The binder covered a surface built around an exposed β-strand, flanked by a helix and neighbouring loops, on the gamma subunit of a bacterial 2-oxoacid:ferredoxin oxidoreductase. All structures and outcomes described here were predicted computationally, and none was tested by experiment.

Target sequence: MRYEIVFSGSGGQGMILSGKITAEAAATYDKMHSTQTQSYGPESRGGMTEAYVIISDEPVDYPEITKADIIVALSQDGLDRQIRHIKDDTIIVVDEEFVNTAEVSKYKTFKAPFTNISREIMNSPISANMVALGMVTAISNNLSKEGMIETMKKNVPNGTEEKNVKAFEKGFELGSK

Starting 79-residue minibinder: STEEKLQKYPKKDPPEPVAKIARQYAPKGYKLYYWDPDVKNRKLFLLLVRIDPKTGEISLKEITIFGPFLTKEELEAAQ

The two are predicted to dock like this:
């Protein structure tokens, strides 16, 4: 089994942190092999941030993503850059405040106002990525909720753990419908 | 930036166990530049560098590897 997740957005939206949490949780709590990759170079210009996660029950022998099982996009440019990674059963997860999905309308899509939910919980947009991560966890059959929460708590700033858990749980609830 | 990443991580010559892992994970044209084992959290960080032979442009890949095959002994050997 090989499962590929993409986190794509603008700088400061926590895409790298989201990928690190996902890969670490899969390995620690779900006993999978996992990698998290990010690239810097000419294609990284314009404030774009991308993280690529591969989860497998076997050692990863090809570390580049090919076609994503889930694409998470928190910006329109973030979605547009990932169209090349779509396959027939790709699930698209977007912040509906910033991302129009008309071009990808034939694919299964989960939309929610991740940024507004973060504002309601934390008085800040900073945890939109954690709301999205909760939704990803609910959609995926390969990630335990408890493992993701414990990993997230180790990786967020001290003093923000409970609000980030609340953000995650709201996203999980929305993805469980 | 690429330049800031290279300044932060001075180039290191890896021991053979790390070099073997890097060859497995390095995409075409990328060479291992830096690595950092984390024994406590059972992960291995790799910084890979590709220099475009025509333009001299520098591309970086940061790969963090987790999994059951990363034993405590393997990570200690990577130090």
């Amino acid at each position: 089994m090989r499962y590929e997740i993409v986190f794509s957005g603008s700088g400061g939206q926590g895409m790298i942190l989201s990928g690190k949490i996902t890969a670490e949780a899969a390995a620690t709590y779900d006993k999978m092999h996992s990698t998290q990759t990010q690239s810097y170079g000419p294609e990284s210009r314009g404030g774009m941030t991308e993280a690529y996660v591969i989860i497998s029950d076997e050692p990863v022998d090809y570390p580049e993503i090919t076609k994503a099982d889930i694409i998470v996009a928190l910006s329109q440019d973030g979605l547009d850059r990932q169209i090349r990674h779509i396959k027939d059963d790709t699930i698209i997860v977007v912040d509906e405040e910033f991302v129009n999905t008309a071009e990808v309308s034939k694919y299964k899509t989960f939309k929610a106002p991740f940024t507004n939910i973060s504002r309601e919980i934390m008085n800040s947009p900073i945890s939109a990525n954690m709301v999205a991560l909760g939704m990803v966890t609910a959609i995926s059959n390969n990630l335990s909720k408890e493992g993701m929460i414990e990993t997230m708590k180790k990786n967020v700033p001290n003093g923000t753990e409970e609000k980030n858990v609340k953000a995650f749980e709201k996203g999980f609830e929305l993805g469980s419908k | 930036s690429t330049e800031e990443k290279l300044q932060k991580y001075p180039k290191k010559d890896p021991p053979e166990p790390v070099a073997k892992i890097a060859r497995q994970y390095a995409p075409k044209g990328y060479k291992l530049y830096y690595w950092d084992p984390d024994v406590k959290n059972r992960k291995l960080f790799l910084l890979l560098v590709r220099i475009d032979p025509k333009t001299g442009e520098i591309s970086l890949k940061e790969i963090t590897i987790f999994g059951p095959f990363l034993t405590k002994e393997e990570l200690e050997a990577a130090q």

In the starting model, the binder's third strand paired with the target strand, with backbone hydrogen bonds joining binder L60, E62, T64 and F66 to target Y40, Q38, Q36 and S34, respectively. The binder's first helix rested against target Y40, and its second met the loop around target V60. Each trial introduced substitutions into the best design so far, termed the incumbent, and was compared with it.

## Trial 1: L60I/F66Y

Predicted binding improved after L60I/F66Y, and this variant became the incumbent. Both third-strand positions kept their backbone pairing, and binder I60 lay against target Y40 as leucine had. Binder Y66 still contacted target A23 and E24, but not A27. The β-branched isoleucine may have suited the strand better, although the two substitutions were not separated.

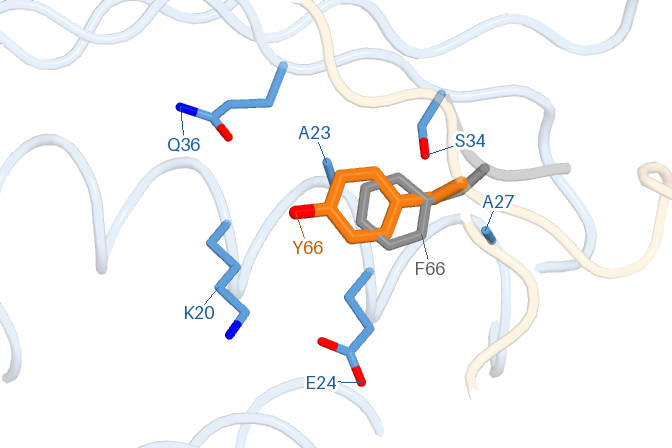
F66Y is shown with the old side chain in gray, the new one in orange, and target residues including A23, E24 and A27 in blue. Here and below, any dashes link polar atoms that lie close in one sampled model; the text goes by what most predictions agree on, which may be fewer bonds.

## Trial 2: T64Q

T64Q left predicted affinity essentially as it was, and the incumbent stood. Glutamine maintained this strand position's backbone hydrogen bond to target Q36, while binder Y66 regained contact with target A27. The unchanged main-chain pairing may explain why the longer side chain was tolerated.

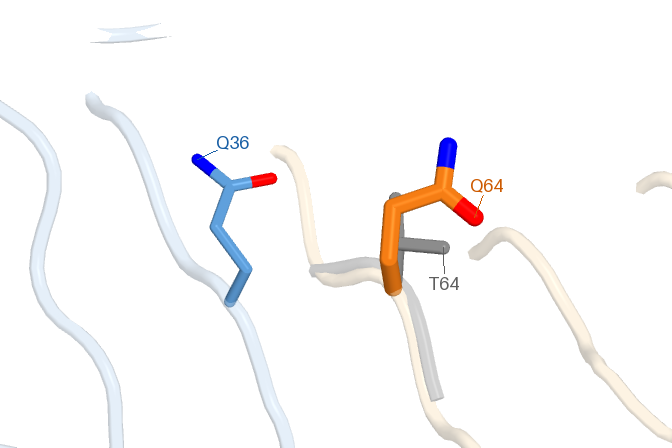
T64Q is shown opposite target Q36.

## Trial 3: F69D

F69D made modelled binding neither appreciably stronger nor weaker and was not kept. In the loop after the third strand, phenylalanine had rested against target M32 and H33. Aspartate lost M32 but stayed against H33 and hydrogen-bonded to it, so a polar interaction may have offset the lost nonpolar contact.

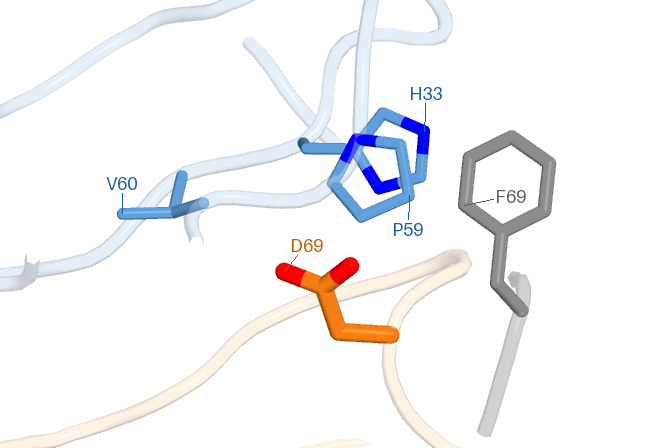
F69D is shown near target H33, P59 and V60, with the old binder superimposed on the new pose.

## Trial 4: I60V

With I60V, engagement of the target was predicted to be impaired, so isoleucine stayed. Both residues paired with the backbone of target Y40 and lay against it, and the contacts did not explain the difference. Because valine is also β-branched, branching alone appeared insufficient; the larger isoleucine may have filled the space better.

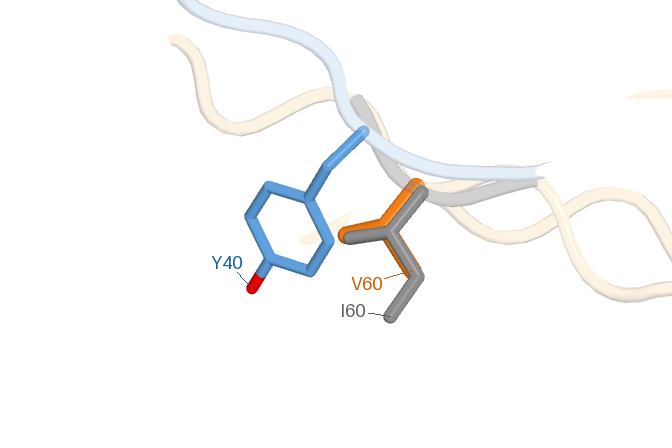
I60V is shown beside target Y40.

## Trial 5: Q24K/K43Q

Computed binding remained comparable after Q24K/K43Q, and neither substitution was adopted. On the binder's second helix, Q24 had only grazed target V60 and D61, whereas K24 settled against D61 without forming a salt bridge. On its second strand, position 43 went from no persistent contact to a marginal approach to target K20 and E24.

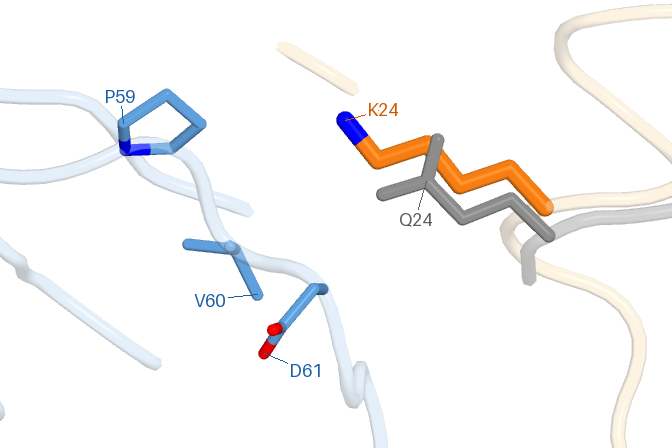
Q24K is shown with target P59, V60 and D61.

## Trial 6: E62S

E62S weakened predicted affinity and was discarded. Serine preserved the strand's backbone pairing with target Q38, but lost glutamate's additional hydrogen bond to Q38 and its close fit against target Q38 and Y40. Binder K5 also lost contact with Y40. Serine was probably too short to span these target side chains.

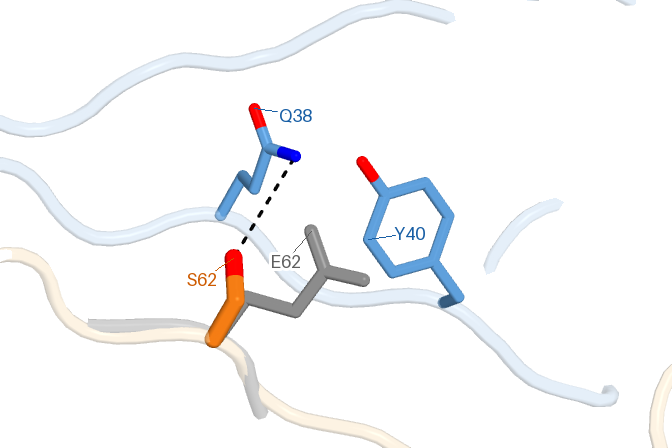
E62S is shown with target Q38 and Y40.

## Trial 7: I65V/Y66F

I65V/Y66F made little difference to predicted binding, and the incumbent was retained. Binder V65 sat against target T35, where isoleucine had only skimmed S34 and T35. Binder F66 reproduced tyrosine's contacts with target A23, E24 and S34. This suggested that the tyrosine hydroxyl was dispensable, although the two substitutions could have offset each other.

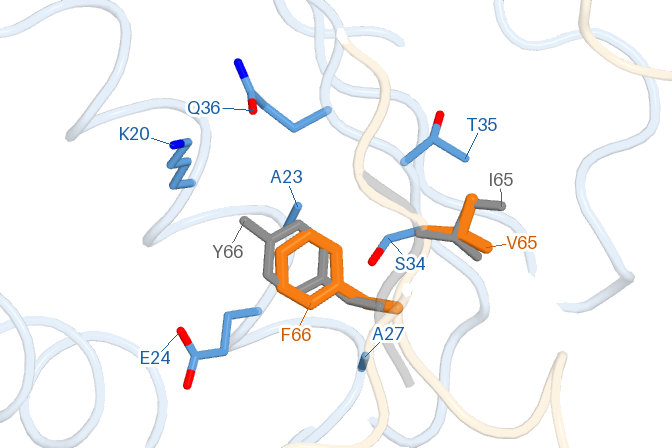
I65V/Y66F is shown with target residues including A23, E24, S34 and T35.

## Trial 8: Y66A

With Y66A, engagement was expected to be preserved, and the incumbent remained in place. Alanine kept the backbone hydrogen bond to target S34 but no longer reached A23 and E24 on the target helix. Meanwhile, binder K43 formed a salt bridge with E24. Either the ring contributed little, or the new charge pair compensated for its removal.

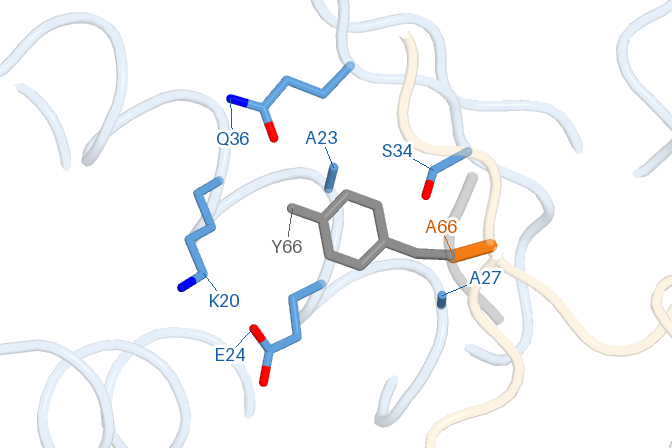
Y66A is shown with target residues including A23, E24, A27 and S34.

## Trial 9: W35Y

Modelled binding improved after W35Y, which was carried forward. This position lay in the binder's first strand, and neither tryptophan nor tyrosine made sustained contact with the target. The contacts therefore offered no explanation, though an indirect effect through the binder's own fold was possible.

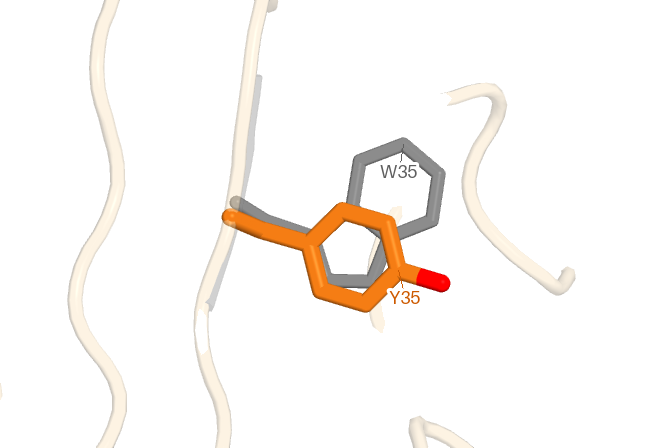
W35Y is shown with no target residue near enough to be drawn.

## Trial 10: P68G

P68G improved predicted affinity and entered the incumbent. In the loop following the third strand, proline had merely brushed target M32, whereas glycine made a backbone hydrogen bond to target H33. Binder F69 also gained contact with target V60. Glycine allows backbone conformations that proline forbids, which may have let the loop settle against the target.

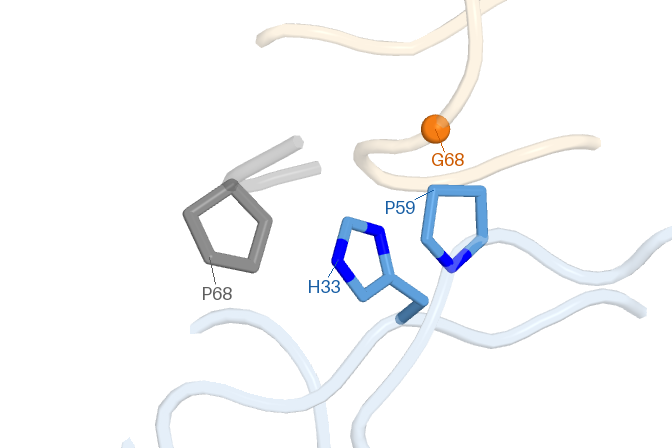
P68G is shown near target H33 and P59, with the old binder superimposed on the new pose.

## Trial 11: Y25R

Y25R made computed binding weaker and was rejected. From the second helix, arginine still hydrogen-bonded to the backbone of target V60 and contacted target P63, but lost tyrosine's close fit against V60. Binder Q24 also lost its hydrogen bond to target D61, and binder I63 and F69 parted from target T37 and P59, respectively. A flat aromatic ring probably suited this valine and proline patch better than a flexible, charged chain.

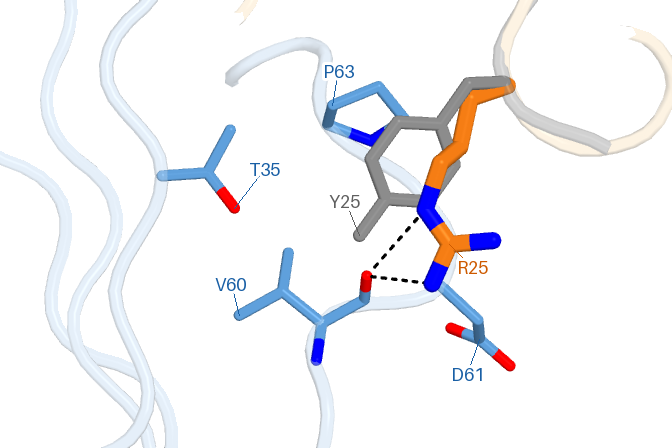
Y25R is shown with target T35, V60, D61 and P63.

## Trial 12: K5R

With K5R, engagement was predicted to stay about the same, so lysine was kept. Both side chains extended from the first helix to lie against target Y40, and arginine added a hydrogen bond to it. That bond brought no evident benefit, perhaps because it replaced similar bonds to water.

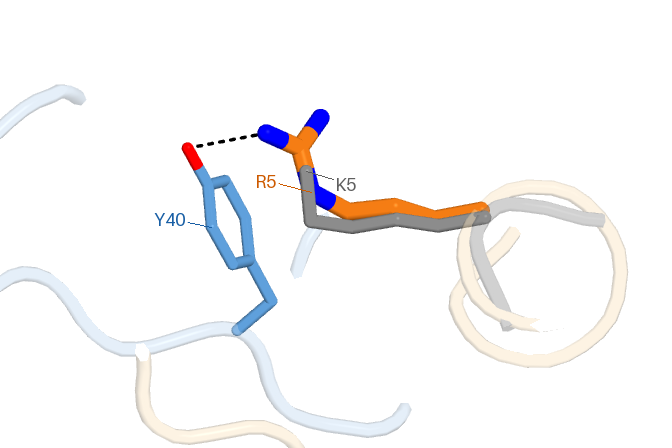
K5R is shown beside target Y40.

## Trial 13: Q24M/I65L

Predicted binding deteriorated after Q24M/I65L, and the pair was dropped. Binder Q24 had hydrogen-bonded to the backbone of target D61, which methionine, lacking a side-chain donor, only grazed. Binder L65 retained contact with target T35. Nearby, binder Y25 gained contact with target D61, while binder Y66 fitted less closely against target S34. The lost hydrogen bond, leucine's lower strand preference, or both could have been responsible.

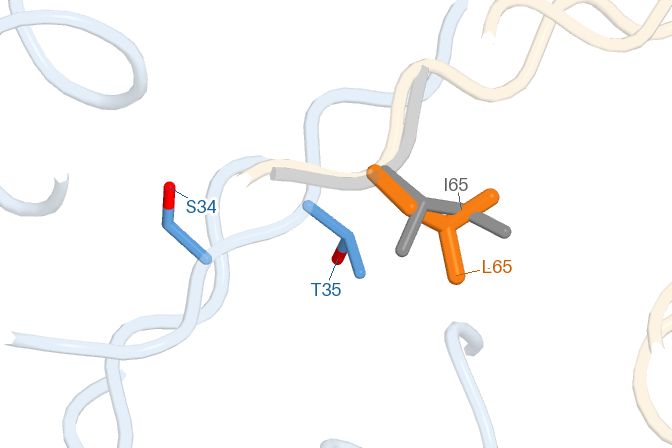
I65L is shown with target S34 and T35.

## Trial 14: F69P

F69P raised computed affinity, giving a new incumbent. Phenylalanine had contacted target P59 and V60, whereas proline retained only P59. Binder I63 and Y66 also lost close packing with target T37 and S34, respectively. These losses did not account for the improvement; proline may instead have stiffened the loop in a shape suited to the target.

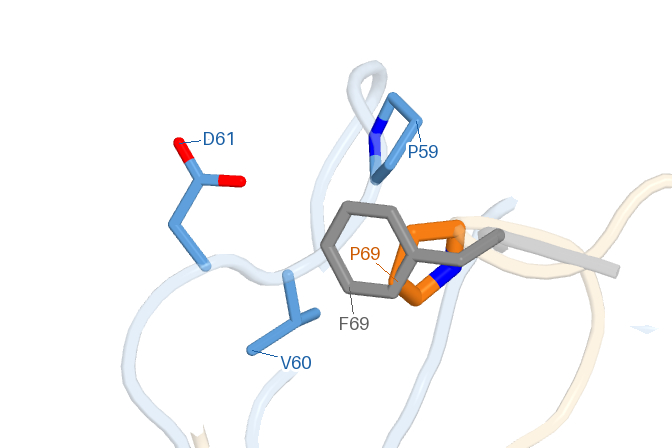
F69P is shown with target P59, V60 and D61.

## Trial 15: T64N

T64N made modelled binding weaker, and threonine was retained. Asparagine kept the backbone pairing with target Q36 and added a further hydrogen bond to it. Binder T2 gained contact with target G41, and the bond to target H33 shifted from binder G68 to G67. Since glutamine had been tolerated here, loss of β-branching alone was an unlikely cause; asparagine's particularly low strand preference was more plausible.

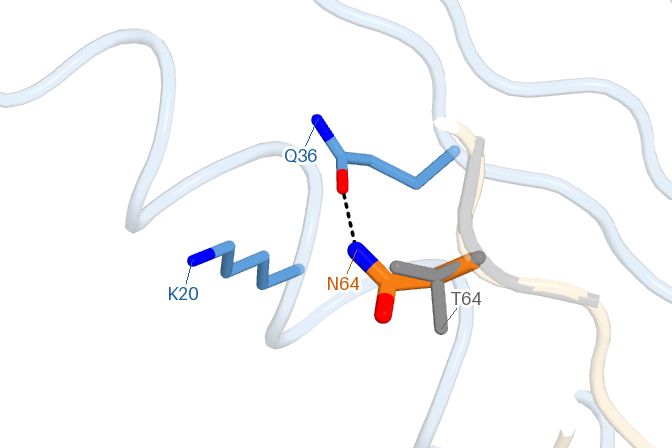
T64N is shown with target K20 and Q36.

## Trial 16: I65L/Y66D

With I65L/Y66D, engagement was predicted to be severely impaired, and the incumbent stood. Binder L65 only skimmed target S34 and T35, where isoleucine had rested against T35. Binder D66 kept its backbone pairing with S34 and remained against target E24, but lost target A23 and A27. The bond to target H33 moved from binder G68 to G67, and binder P69 left target P59.

New interactions, from binder Y25 to target T35 and a salt bridge from binder K43 to target E24, did not compensate. Because alanine had been tolerated at position 66, repulsion from E24 or aspartate's poor strand preference seemed likelier causes than ring loss alone. I65L may also have contributed, but it was never tested by itself.

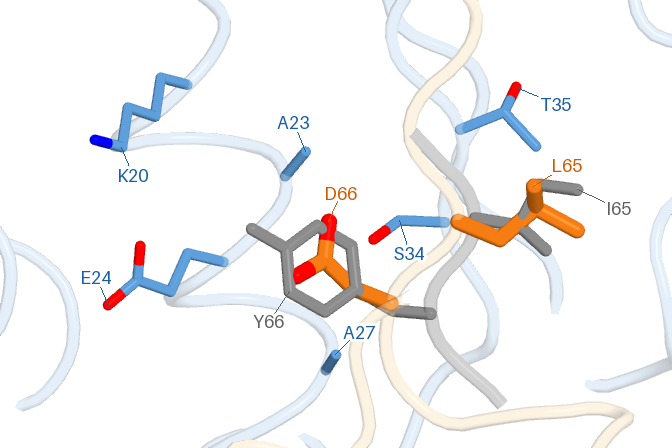
I65L/Y66D is shown with target residues including A23, E24, A27, S34 and T35.

## The resulting design

The best design overall came from trial 14 and carried W35Y/L60I/F66Y/P68G/F69P. It was predicted to bind far better than the starting design, and its interface was modelled with confidence.

Final sequence: STEEKLQKYPKKDPPEPVAKIARQYAPKGYKLYYYDPDVKNRKLFLLLVRIDPKTGEISIKEITIYGGPLTKEELEAAQ

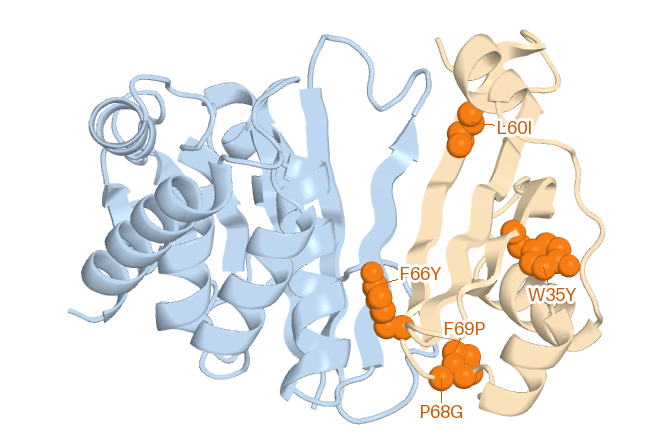
The final complex is shown with the target in pale blue, the binder in pale orange, and side chains that differ from the start as orange spheres.

## What the predictions favored

The predictions favored a binder strand paired with target S34 to Y40 through binder positions 60, 62, 64 and 66. Around target Y40, they preferred isoleucine to valine at 60 and the long, polar glutamate to serine at 62, with lysine or arginine at binder position 5. Threonine or glutamine served at 64, and position 66 accepted an aromatic ring or alanine. Against the target loop from P59 to P63, the favored binder had an aromatic Y25 beside a hydrogen-bonding Q24. Glycine at binder position 68 and proline at 69 each helped, as did tyrosine at 35, away from the interface.

The predictions disfavored shortening binder residue 60 or 62, arginine at 25 and asparagine at 64. They also disfavored leucine at 65 when combined with methionine at 24 or, especially, with aspartate at 66 beside target E24, leaving a β-branched residue as the safer choice at 65. Extra side-chain hydrogen bonds alone brought no predicted gain, so the fit of the paired strand and the shape of its following loop appeared to matter more.